Designing a minibinder against a Parcubacteria peptidase

The site on this peptidase from the Parcubacteria group posed a problem of mixed chemistry. One helix presented exposed methionine and leucine side chains among glutamates, glutamines and an arginine, and the neighboring loops carried charges of both signs. Covering nonpolar surface releases ordered water, but burying a polar group without a partner costs energy, and here the two kinds of surface lay side by side.

Target sequence: MTKYILHGGFNKEKGDVQVNDEFFQEMLKNTAEEVRVLLVYFAEREEMVSLRIEQDKEQFGKNKRKKNLNFRIATEETFVEDCAWADIIYLHGGRTFKLMEVLKKYKNIKNAFSSKIVAGDSAGANALGQFFYSKNSKEIKEIGKGLGILPFKIVAHYKDGVTNPLENVEPNLETLFIKEYEIKVFHL

Starting binder, 63 residues: MDIDSEEMEEIEKLLAKNKEIGIKLLAFLKKILSEDNIKSLKWNYRIMYKVSDEELEKMLDKY

Structure prediction before any mutation:
Amino acid sequence: MTKYILHGGFNKEKGDVQVNDEFFQEMLKNTAEEVRVLLVYFAEREEMVSLRIEQDKEQFGKNKRKKNLNFRIATEETFVEDCAWADIIYLHGGRTFKLMEVLKKYKNIKNAFSSKIVAGDSAGANALGQFFYSKNSKEIKEIGKGLGILPFKIVAHYKDGVTNPLENVEPNLETLFIKEYEIKVFHL
Amino acid sequence: MDIDSEEMEEIEKLLAKNKEIGIKLLAFLKKILSEDNIKSLKWNYRIMYKVSDEELEKMLDKY
């Protein structure tokens, strides 16, 4: 059984830190004292990855209590091996279509996630669904196919009152709306 | 003045050029951006250059 944690996103305009210890605590919940954390930045801009690594390590560190955390940064070439190593696989936010162009290459990704804690923030949450909505001013497409792991259409960064942008895509499939700083947990 | 996520990303890129350029930019932006935007940029600067909150405020006070 794999634990999936979806996070709706952080608001960079209001600070990305300290308003969501719940998210990092949920990833570490019921883990052993030695924890292997795979950080995945395929969605992020290359020039920002070093900053995001340190920001994520700070957030994990604030919430680790007495646990010992060991971090690995995923590469495309080592991803499946990295997943096998990990207890926690954290899919960092960014550009969902960029993330999917990488992840869709791994034909057995569901098996690679088996029995892990898999957390997705923003683009990372979008990637775990059947379909997602992702608005990006630098991309024409807004609707895409996810990995098809969770039985939902996904809308991250949801704001109250916004019409469901996925209502006509697989109309009988539930859309999961995830607000910024909101988490959803699933065991499959 | 509030700025959006894309504008924040470009400012983050500029802050990362180097420590001296970054602090001058942050000091300027502190005068015109919202407190929320500045809080976020201060956090980025602290992480980028491994400075404490107290050290950062001292650096900003020079401008």
């Amino acid at each position: 059984m794999t634990k999936y944690i979806l996070h709706g996103g952080f608001n960079k305009e209001k600070g990305d830190v300290q308003v969501n210890d719940e998210f990092f605590q949920e990833m570490l919940k019921n883990t052993a004292e030695e924890v292997r954390v795979l950080l995945v930045y395929f969605a992020e801009r290359e020039e920002m990855v070093s900053l995001r690594i340190e920001q994520d390590k700070e957030q994990f560190g604030k919430n680790k209590r007495k646990k010992n955390l060991n971090f690995r940064i995923a590469t495309e070439e080592t991803f499946v091996e990295d997943c096998a190593w990990a207890d926690i696989i954290y899919l960092h936010g960014g550009r969902t279509f960029k993330l999917m162009e990488v992840l869709k290459k791994y034909k057995n990704i569901k098996n690679a996630f088996s029995s892990k804690i898999v957390a997705g923030d923003s683009a990372g949450a979008n990637a775990l669904g059947q379909f997602f909505y992702s608005k990006n001013s630098k991309e024409i497409k807004e609707i895409g196919k996810g990995l098809g792991i969770l039985p939902f259409k996904i809308v991250a960064h949801y704001k109250d009152g916004v019409t469901n942008p996925l209502e006509n895509v697989e109309p009988n499939l539930e859309t999961l709306f995830i607000k910024e700083y909101e988490i959803k947990v699933f065991h499959l | 003045m509030d700025i959006d996520s894309e504008e924040m990303e470009e400012i983050e890129k500029l802050l990362a050029k180097n420590k001296e350029i970054g602090i001058k930019l942050l000091a300027f932006l502190k005068k015109i951006l919202s407190e929320d935007n500045i809080k976020s940029l201060k956090w980025n600067y602290r992480i980028m250059y491994k400075v404490s909150d107290e050290e950062l405020e001292k650096m900003l006070d020079k401008y």

All structures were computed, and each effect came from comparing predicted interfaces rather than from measurement. The binder met the target with its first and third helices. Each mutant was compared with the parent sequence, meaning the best design up to that point.

1. Asp4Asn left predicted affinity about where it was. Binder Asp4 sat in the loop before helix 1 and only grazed target Glu13, so its charge may have mattered little. The mutant could not be placed on the target with confidence, and the parent sequence was kept.

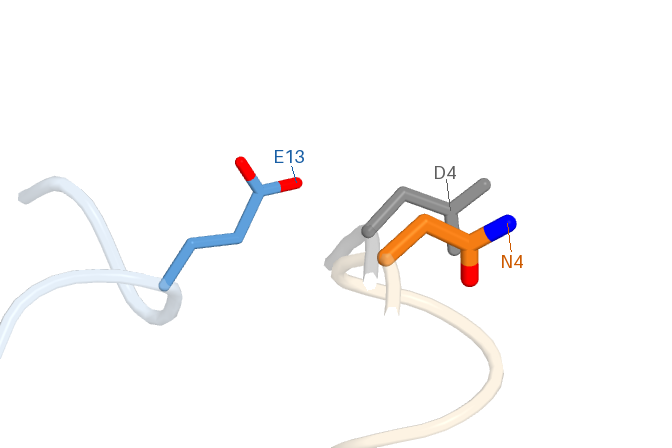
Asp4Asn near target Glu13, with the old side chain in gray, the new one in orange and target residues in blue. In every panel, a dashed line is a polar contact in that particular model; the text goes by what most predictions agree on, which may be fewer bonds.

2. According to the prediction, Glu9Gln made the binder no better or worse at holding the target. Binder Glu9, in helix 1, had formed salt bridges with target Lys12 and Arg45 and rested against the latter. A neutral amide cannot form those ion pairs, which suggested they were dispensable, although the mutant's pose was too uncertain to show what replaced them. Glu9 stayed.

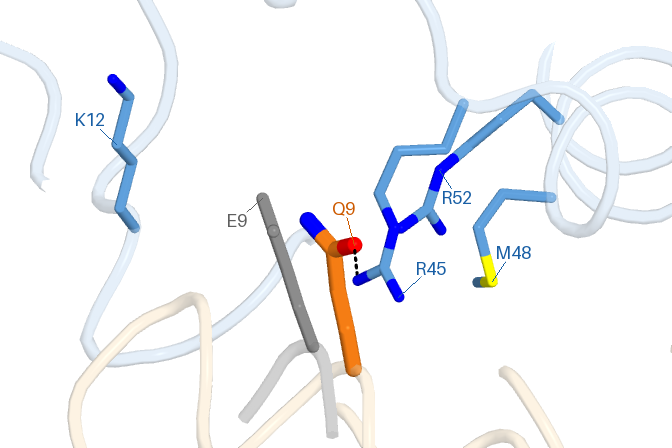
Glu9Gln with target Lys12, Arg45, Met48 and Arg52.

3. Modelled binding for Asn44Glu seemed weaker than for the parent sequence. Binder Asn44, in helix 3, had lain against target Leu51 and hydrogen-bonded to target Gln55. No reliable pose emerged, but a longer, charged side chain was plausibly hard to accommodate beside a leucine. The replacement was dropped.

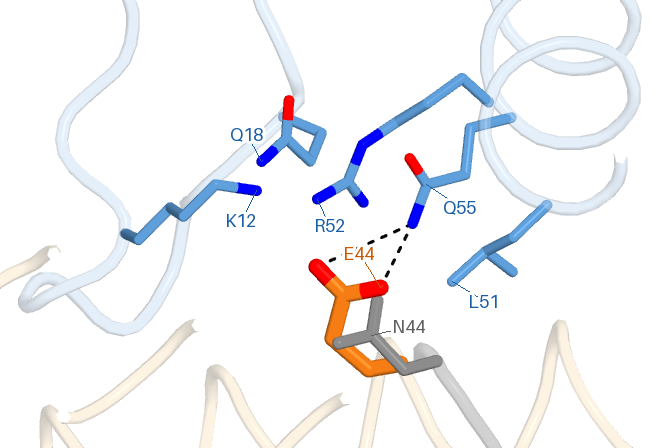
Asn44Glu with target Leu51, Arg52 and Gln55.

4. Trp43His was predicted to reduce affinity. In helix 3, the binder's tryptophan had pressed against target Val17 and Gln55 while donating a hydrogen bond to target Glu58. Histidine can also donate one, but its smaller ring probably could not cover the same surface. The mutant's placement was uncertain, and Trp43 was retained.

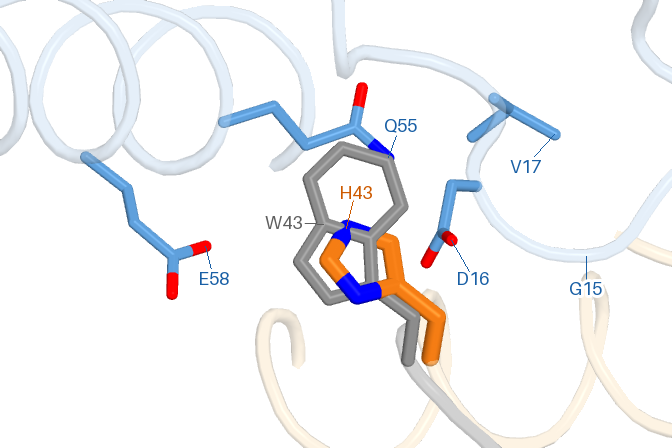
Trp43His with target Val17, Gln55 and Glu58.

5. Asp4Arg and Glu12Tyr, made together, were computed to destabilize binding. Binder Asp4 had only brushed target Glu13, whereas binder Glu12, in helix 1, had touched target Met48 and formed a salt bridge with target Arg52. Losing that bridge was one possible cause, but with two replacements and no trustworthy pose, neither could be singled out. Both were discarded.

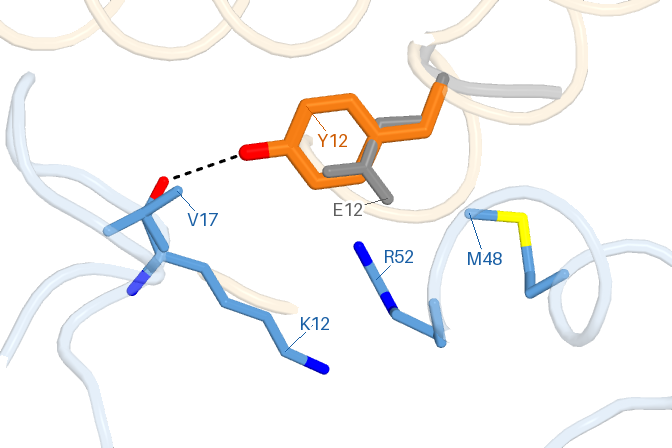
Glu12Tyr with target Lys12, Met48 and Arg52.

6. Put simply, Ile47Trp was expected to make the binder stick less tightly. Binder Ile47, in helix 3, had fitted against Leu51, Glu54 and Gln55 on the target helix. An indole may have been too bulky for that space, though the model offered no dependable pose to confirm a clash. The parent sequence stood.

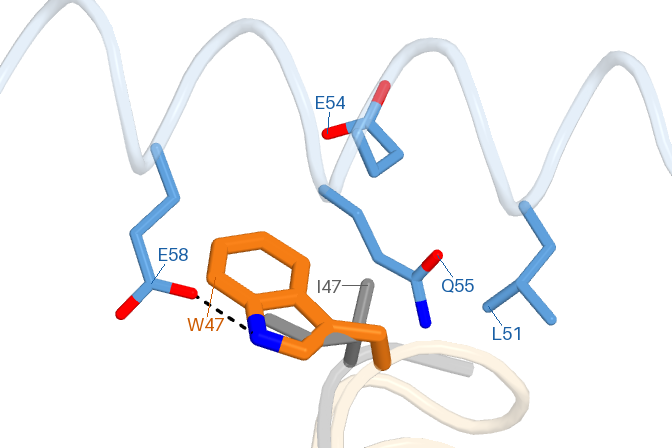
Ile47Trp with target Leu51, Glu54, Gln55 and Glu58.

7. Asn44Ala greatly improved predicted affinity. Alanine gave up the hydrogen bond to target Gln55 but kept the contact with target Leu51. In helix 1, binder Glu12 now reached Leu51 too, and binder Glu9 met target Met48, though it also approached the like charge of target Glu44. Taken with the glutamate mutant, this suggested that a small, nonpolar, helix-favoring residue at position 44 let the surfaces settle together. This became the parent sequence.

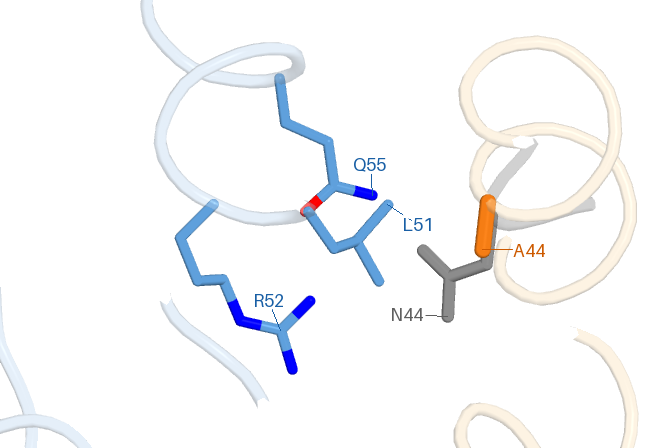
Asn44Ala with target Leu51, Arg52 and Gln55.

8. In the prediction, Trp43Gln made the binder far worse at holding the target. In the parent sequence, binder Trp43 had covered target Val17, Gln55 and Gln59 and hydrogen-bonded to Glu58. Glutamine offered a donor but no ring, and it yielded no credible pose. As with histidine, lost packing surface was the likely cost, and the replacement was rejected.

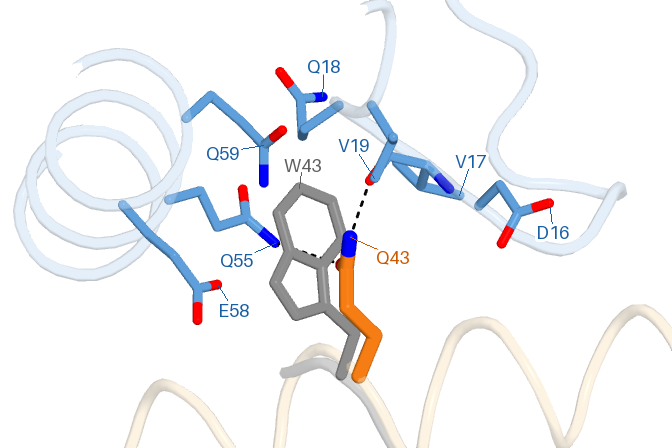
Trp43Gln with target Val17, Gln55, Glu58 and Gln59.

9. Computed binding for Met8Ile appeared stronger than for the parent sequence. At this helix 1 position, both methionine and isoleucine made only glancing contact with target Lys12, so the contacts did not explain the gain. Ile8 was carried forward.

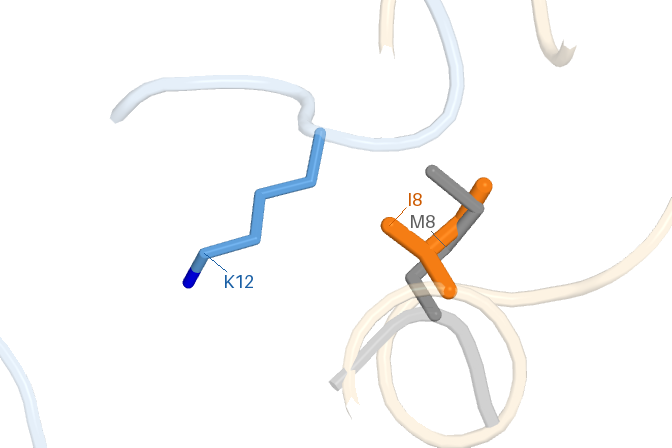
Met8Ile beside target Lys12.

10. Trp43Arg was predicted to reduce affinity sharply. The binder's arginine formed a salt bridge with target Glu58, but the tryptophan's packing against target Val17, Gln55 and Gln59 disappeared, and binder Arg46 lost its own bridge to Glu58. One ion pair had apparently just displaced another, with nothing to make up for the broad ring. Trp43 remained.

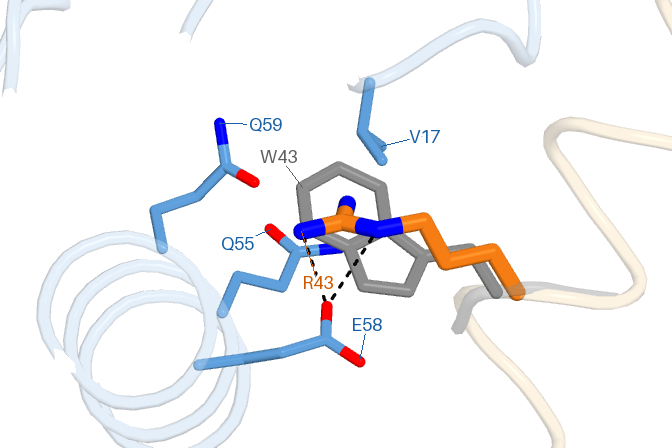
Trp43Arg with target Val17, Gln55, Glu58 and Gln59.

11. Ala16Ile was modelled as stabilizing the complex. Binder Ala16, in helix 1, had made no consistent target contact, whereas isoleucine reached target Met48 and Leu51, probably covering nonpolar surface that alanine was too short to bury. Binder Glu12 lost its contact with Met48, while binder Glu6 and Ser40 gained hydrogen bonds to the backbone of target Ser137 and Gly15, respectively. Ile16 joined the parent sequence.

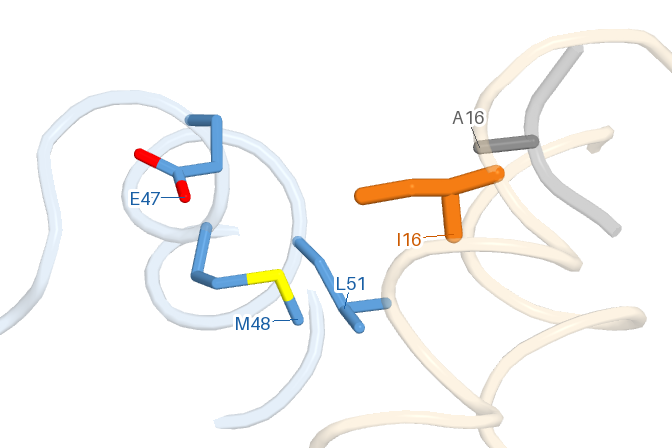
Ala16Ile with target Glu47, Met48 and Leu51.

12. Together, Ile47Val and Met48Phe were expected to make the binder stick more tightly. In helix 3, valine kept the contacts with target Glu54 and Gln55 but gave up those with Leu51 and Glu58. Phenylalanine lay against target Ser50 and Leu51, which the binder's methionine had only skimmed. Binder Glu6 lost its bond to the target Ser137 backbone. The pair may have redistributed bulk to suit the target helix, but neither replacement was tested alone. Both were kept.

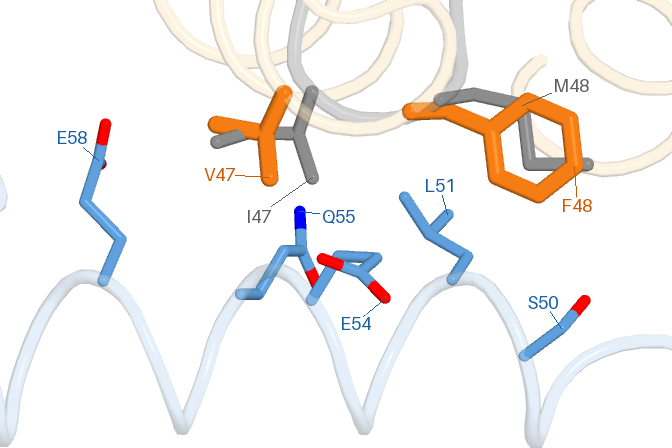
Ile47Val and Met48Phe with target Ser50, Leu51, Glu54, Gln55 and Glu58.

13. Asp36Ala left predicted affinity essentially unchanged. In helix 3, alanine rested on target Lys14 as aspartate had, and binder Glu9 gained a salt bridge with target Lys12. The aspartate had not formed an ion pair with Lys14, which may be why its charge was not missed. The parent sequence was unchanged.

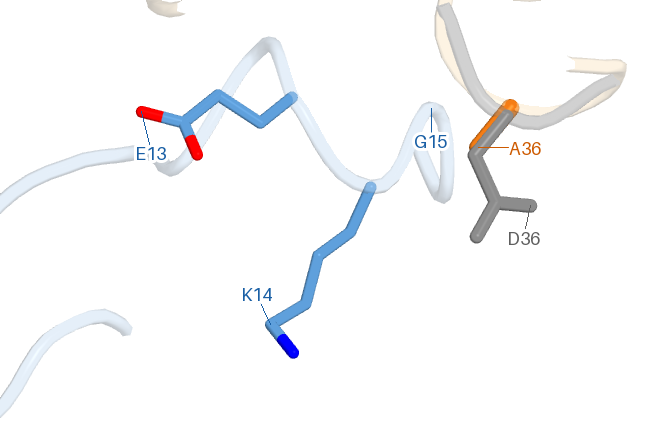
Asp36Ala with target Glu13, Lys14 and Gly15.

14. By the prediction, Phe48Trp made the binder hold the target about as well as before. The larger ring kept target Ser50 and Leu51 and added Glu54, but binder Ile16 lost target Met48, which binder Glu12 now touched. Binder Glu9 bridged to target Arg45 while nearing the like-charged Glu44. Gains and losses may have cancelled, and Phe48 stayed.

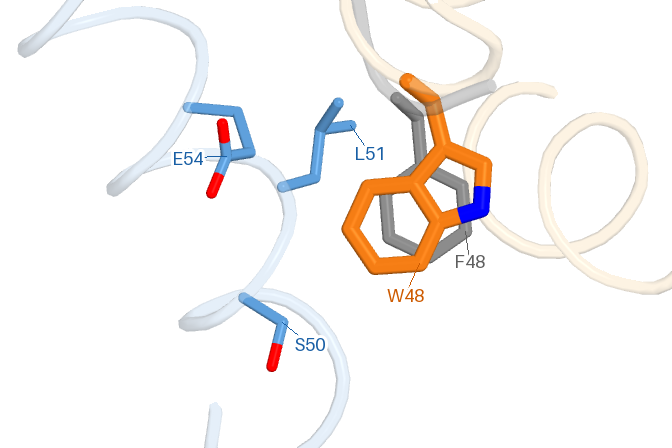
Phe48Trp with target Ser50, Leu51 and Glu54.

15. Modelled binding for Ile8Arg looked weaker than for the parent sequence. Binder Ile8 by now lay against target Lys12 and Glu13. Arginine still touched Lys12 and hydrogen-bonded to its backbone, but lost Glu13. Binder Glu9 shifted from Lys12 toward target Arg45 and Glu44, binder Glu12 lost its salt bridge with Lys12, and binder Ile16 lost target Met48. A long cation beside a lysine may have unsettled helix 1 in a way that compact isoleucine did not, so Ile8 was retained.

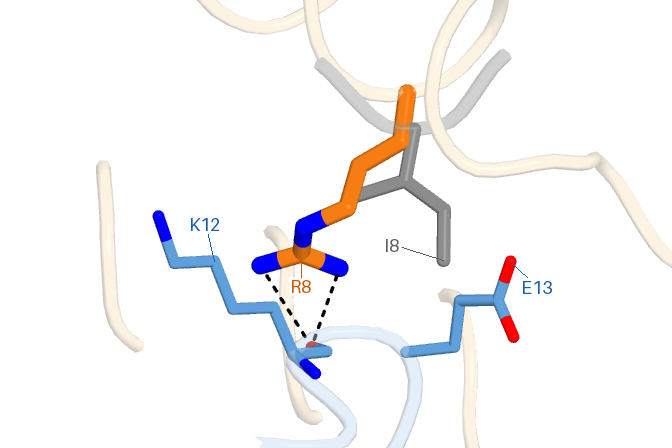
Ile8Arg with target Lys12 and Glu13.

16. Ser40Tyr was predicted to be neutral for affinity. Binder Ser40, in helix 3, had hydrogen-bonded to the backbone of target Lys12; tyrosine instead leaned on that residue and bonded to target Gln55. Binder Ser5 gained a hydrogen bond to target Glu13 and binder Glu9 bridged to target Lys12 and Arg45, while binder Asn37 lost its bond to the Glu13 backbone. This seemed an even trade, and Ser40 was kept.

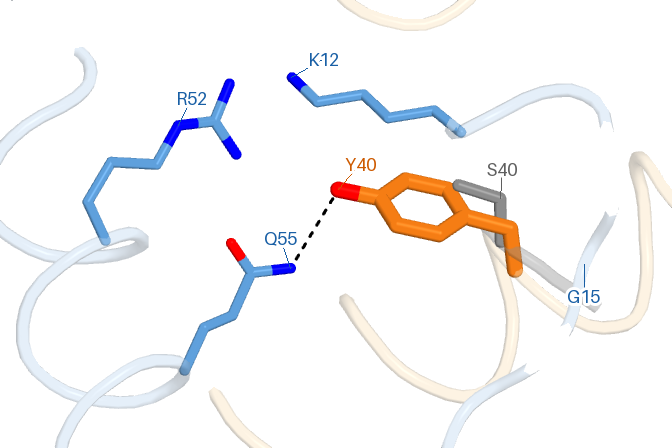
Ser40Tyr with target Lys12, Gly15, Arg52 and Gln55.

17. Glu9Tyr combined with Glu12Leu was computed to destabilize binding. Tyrosine left target Lys12 to lie across target Arg45, Glu47 and Met48, hydrogen-bonding to Glu47. Leucine touched target Met48 and Leu51 but forfeited the glutamate's salt bridges with target Lys12 and Arg52. Binder Ile8 also lost Lys12, binder Glu6 replaced Glu10 as the partner of target Arg45, and binder Lys13 moved away from that like charge. The added packing may not have repaid the lost bridges, though the two replacements could not be separated. Neither was adopted.

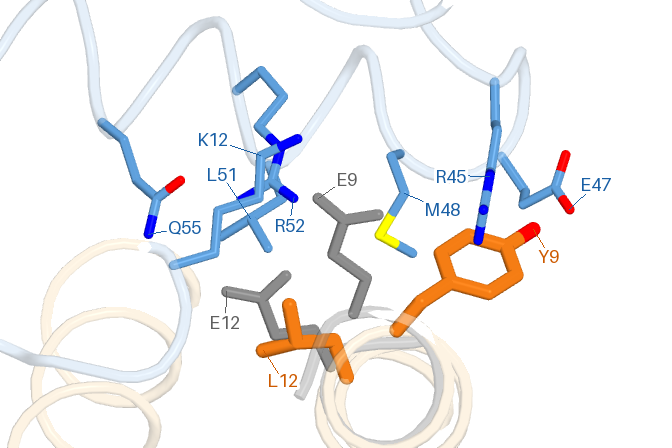
Glu9Tyr and Glu12Leu with target Lys12, Arg45, Glu47, Met48, Leu51 and Arg52.

The best design overall was mutant 12, carrying Met8Ile, Ala16Ile, Asn44Ala, Ile47Val and Met48Phe. Its interface was modelled with confidence, and its predicted binding was far stronger than that of the starting binder.

Final sequence: MDIDSEEIEEIEKLLIKNKEIGIKLLAFLKKILSEDNIKSLKWAYRVFYKVSDEELEKMLDKY

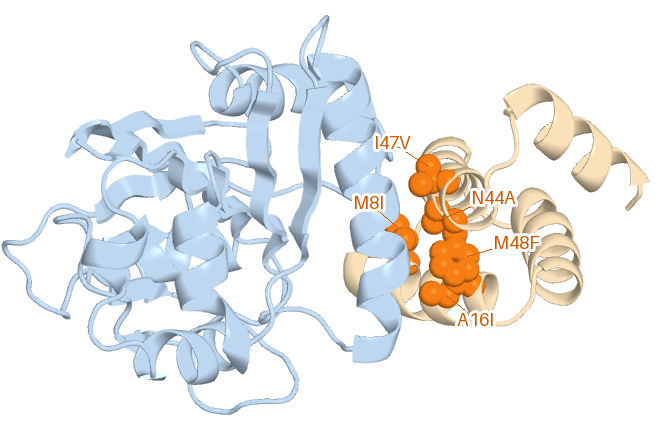
The final complex, with the target in pale blue, the binder in pale orange and side chains that differ from the start as orange spheres.

For this target, the predictions favored well-fitted nonpolar cover over target Met48 and Leu51: a small alanine at binder position 44, an isoleucine reaching in from 16, and valine at 47 paired with an aromatic ring at 48, where tryptophan added nothing over phenylalanine. They also favored tryptophan at 43, spanning target Val17, Gln55 and Gln59 while bonding to Glu58, and isoleucine at 8 beside target Lys12.

Around that core, the preferred model paired binder Glu10 with target Arg45, binder Glu12 with target Lys12 and Arg52, binder Lys13 with target Glu47, binder Arg46 with target Glu58, and binder Lys50 with target Glu54. Glu12 seemed worth keeping, although it was only ever replaced alongside another residue, while positions 36 and 40 tolerated the changes tried. The predictions argued against trading Trp43 for a polar or charged residue, and against glutamate at 44, tryptophan at 47 or arginine at 8.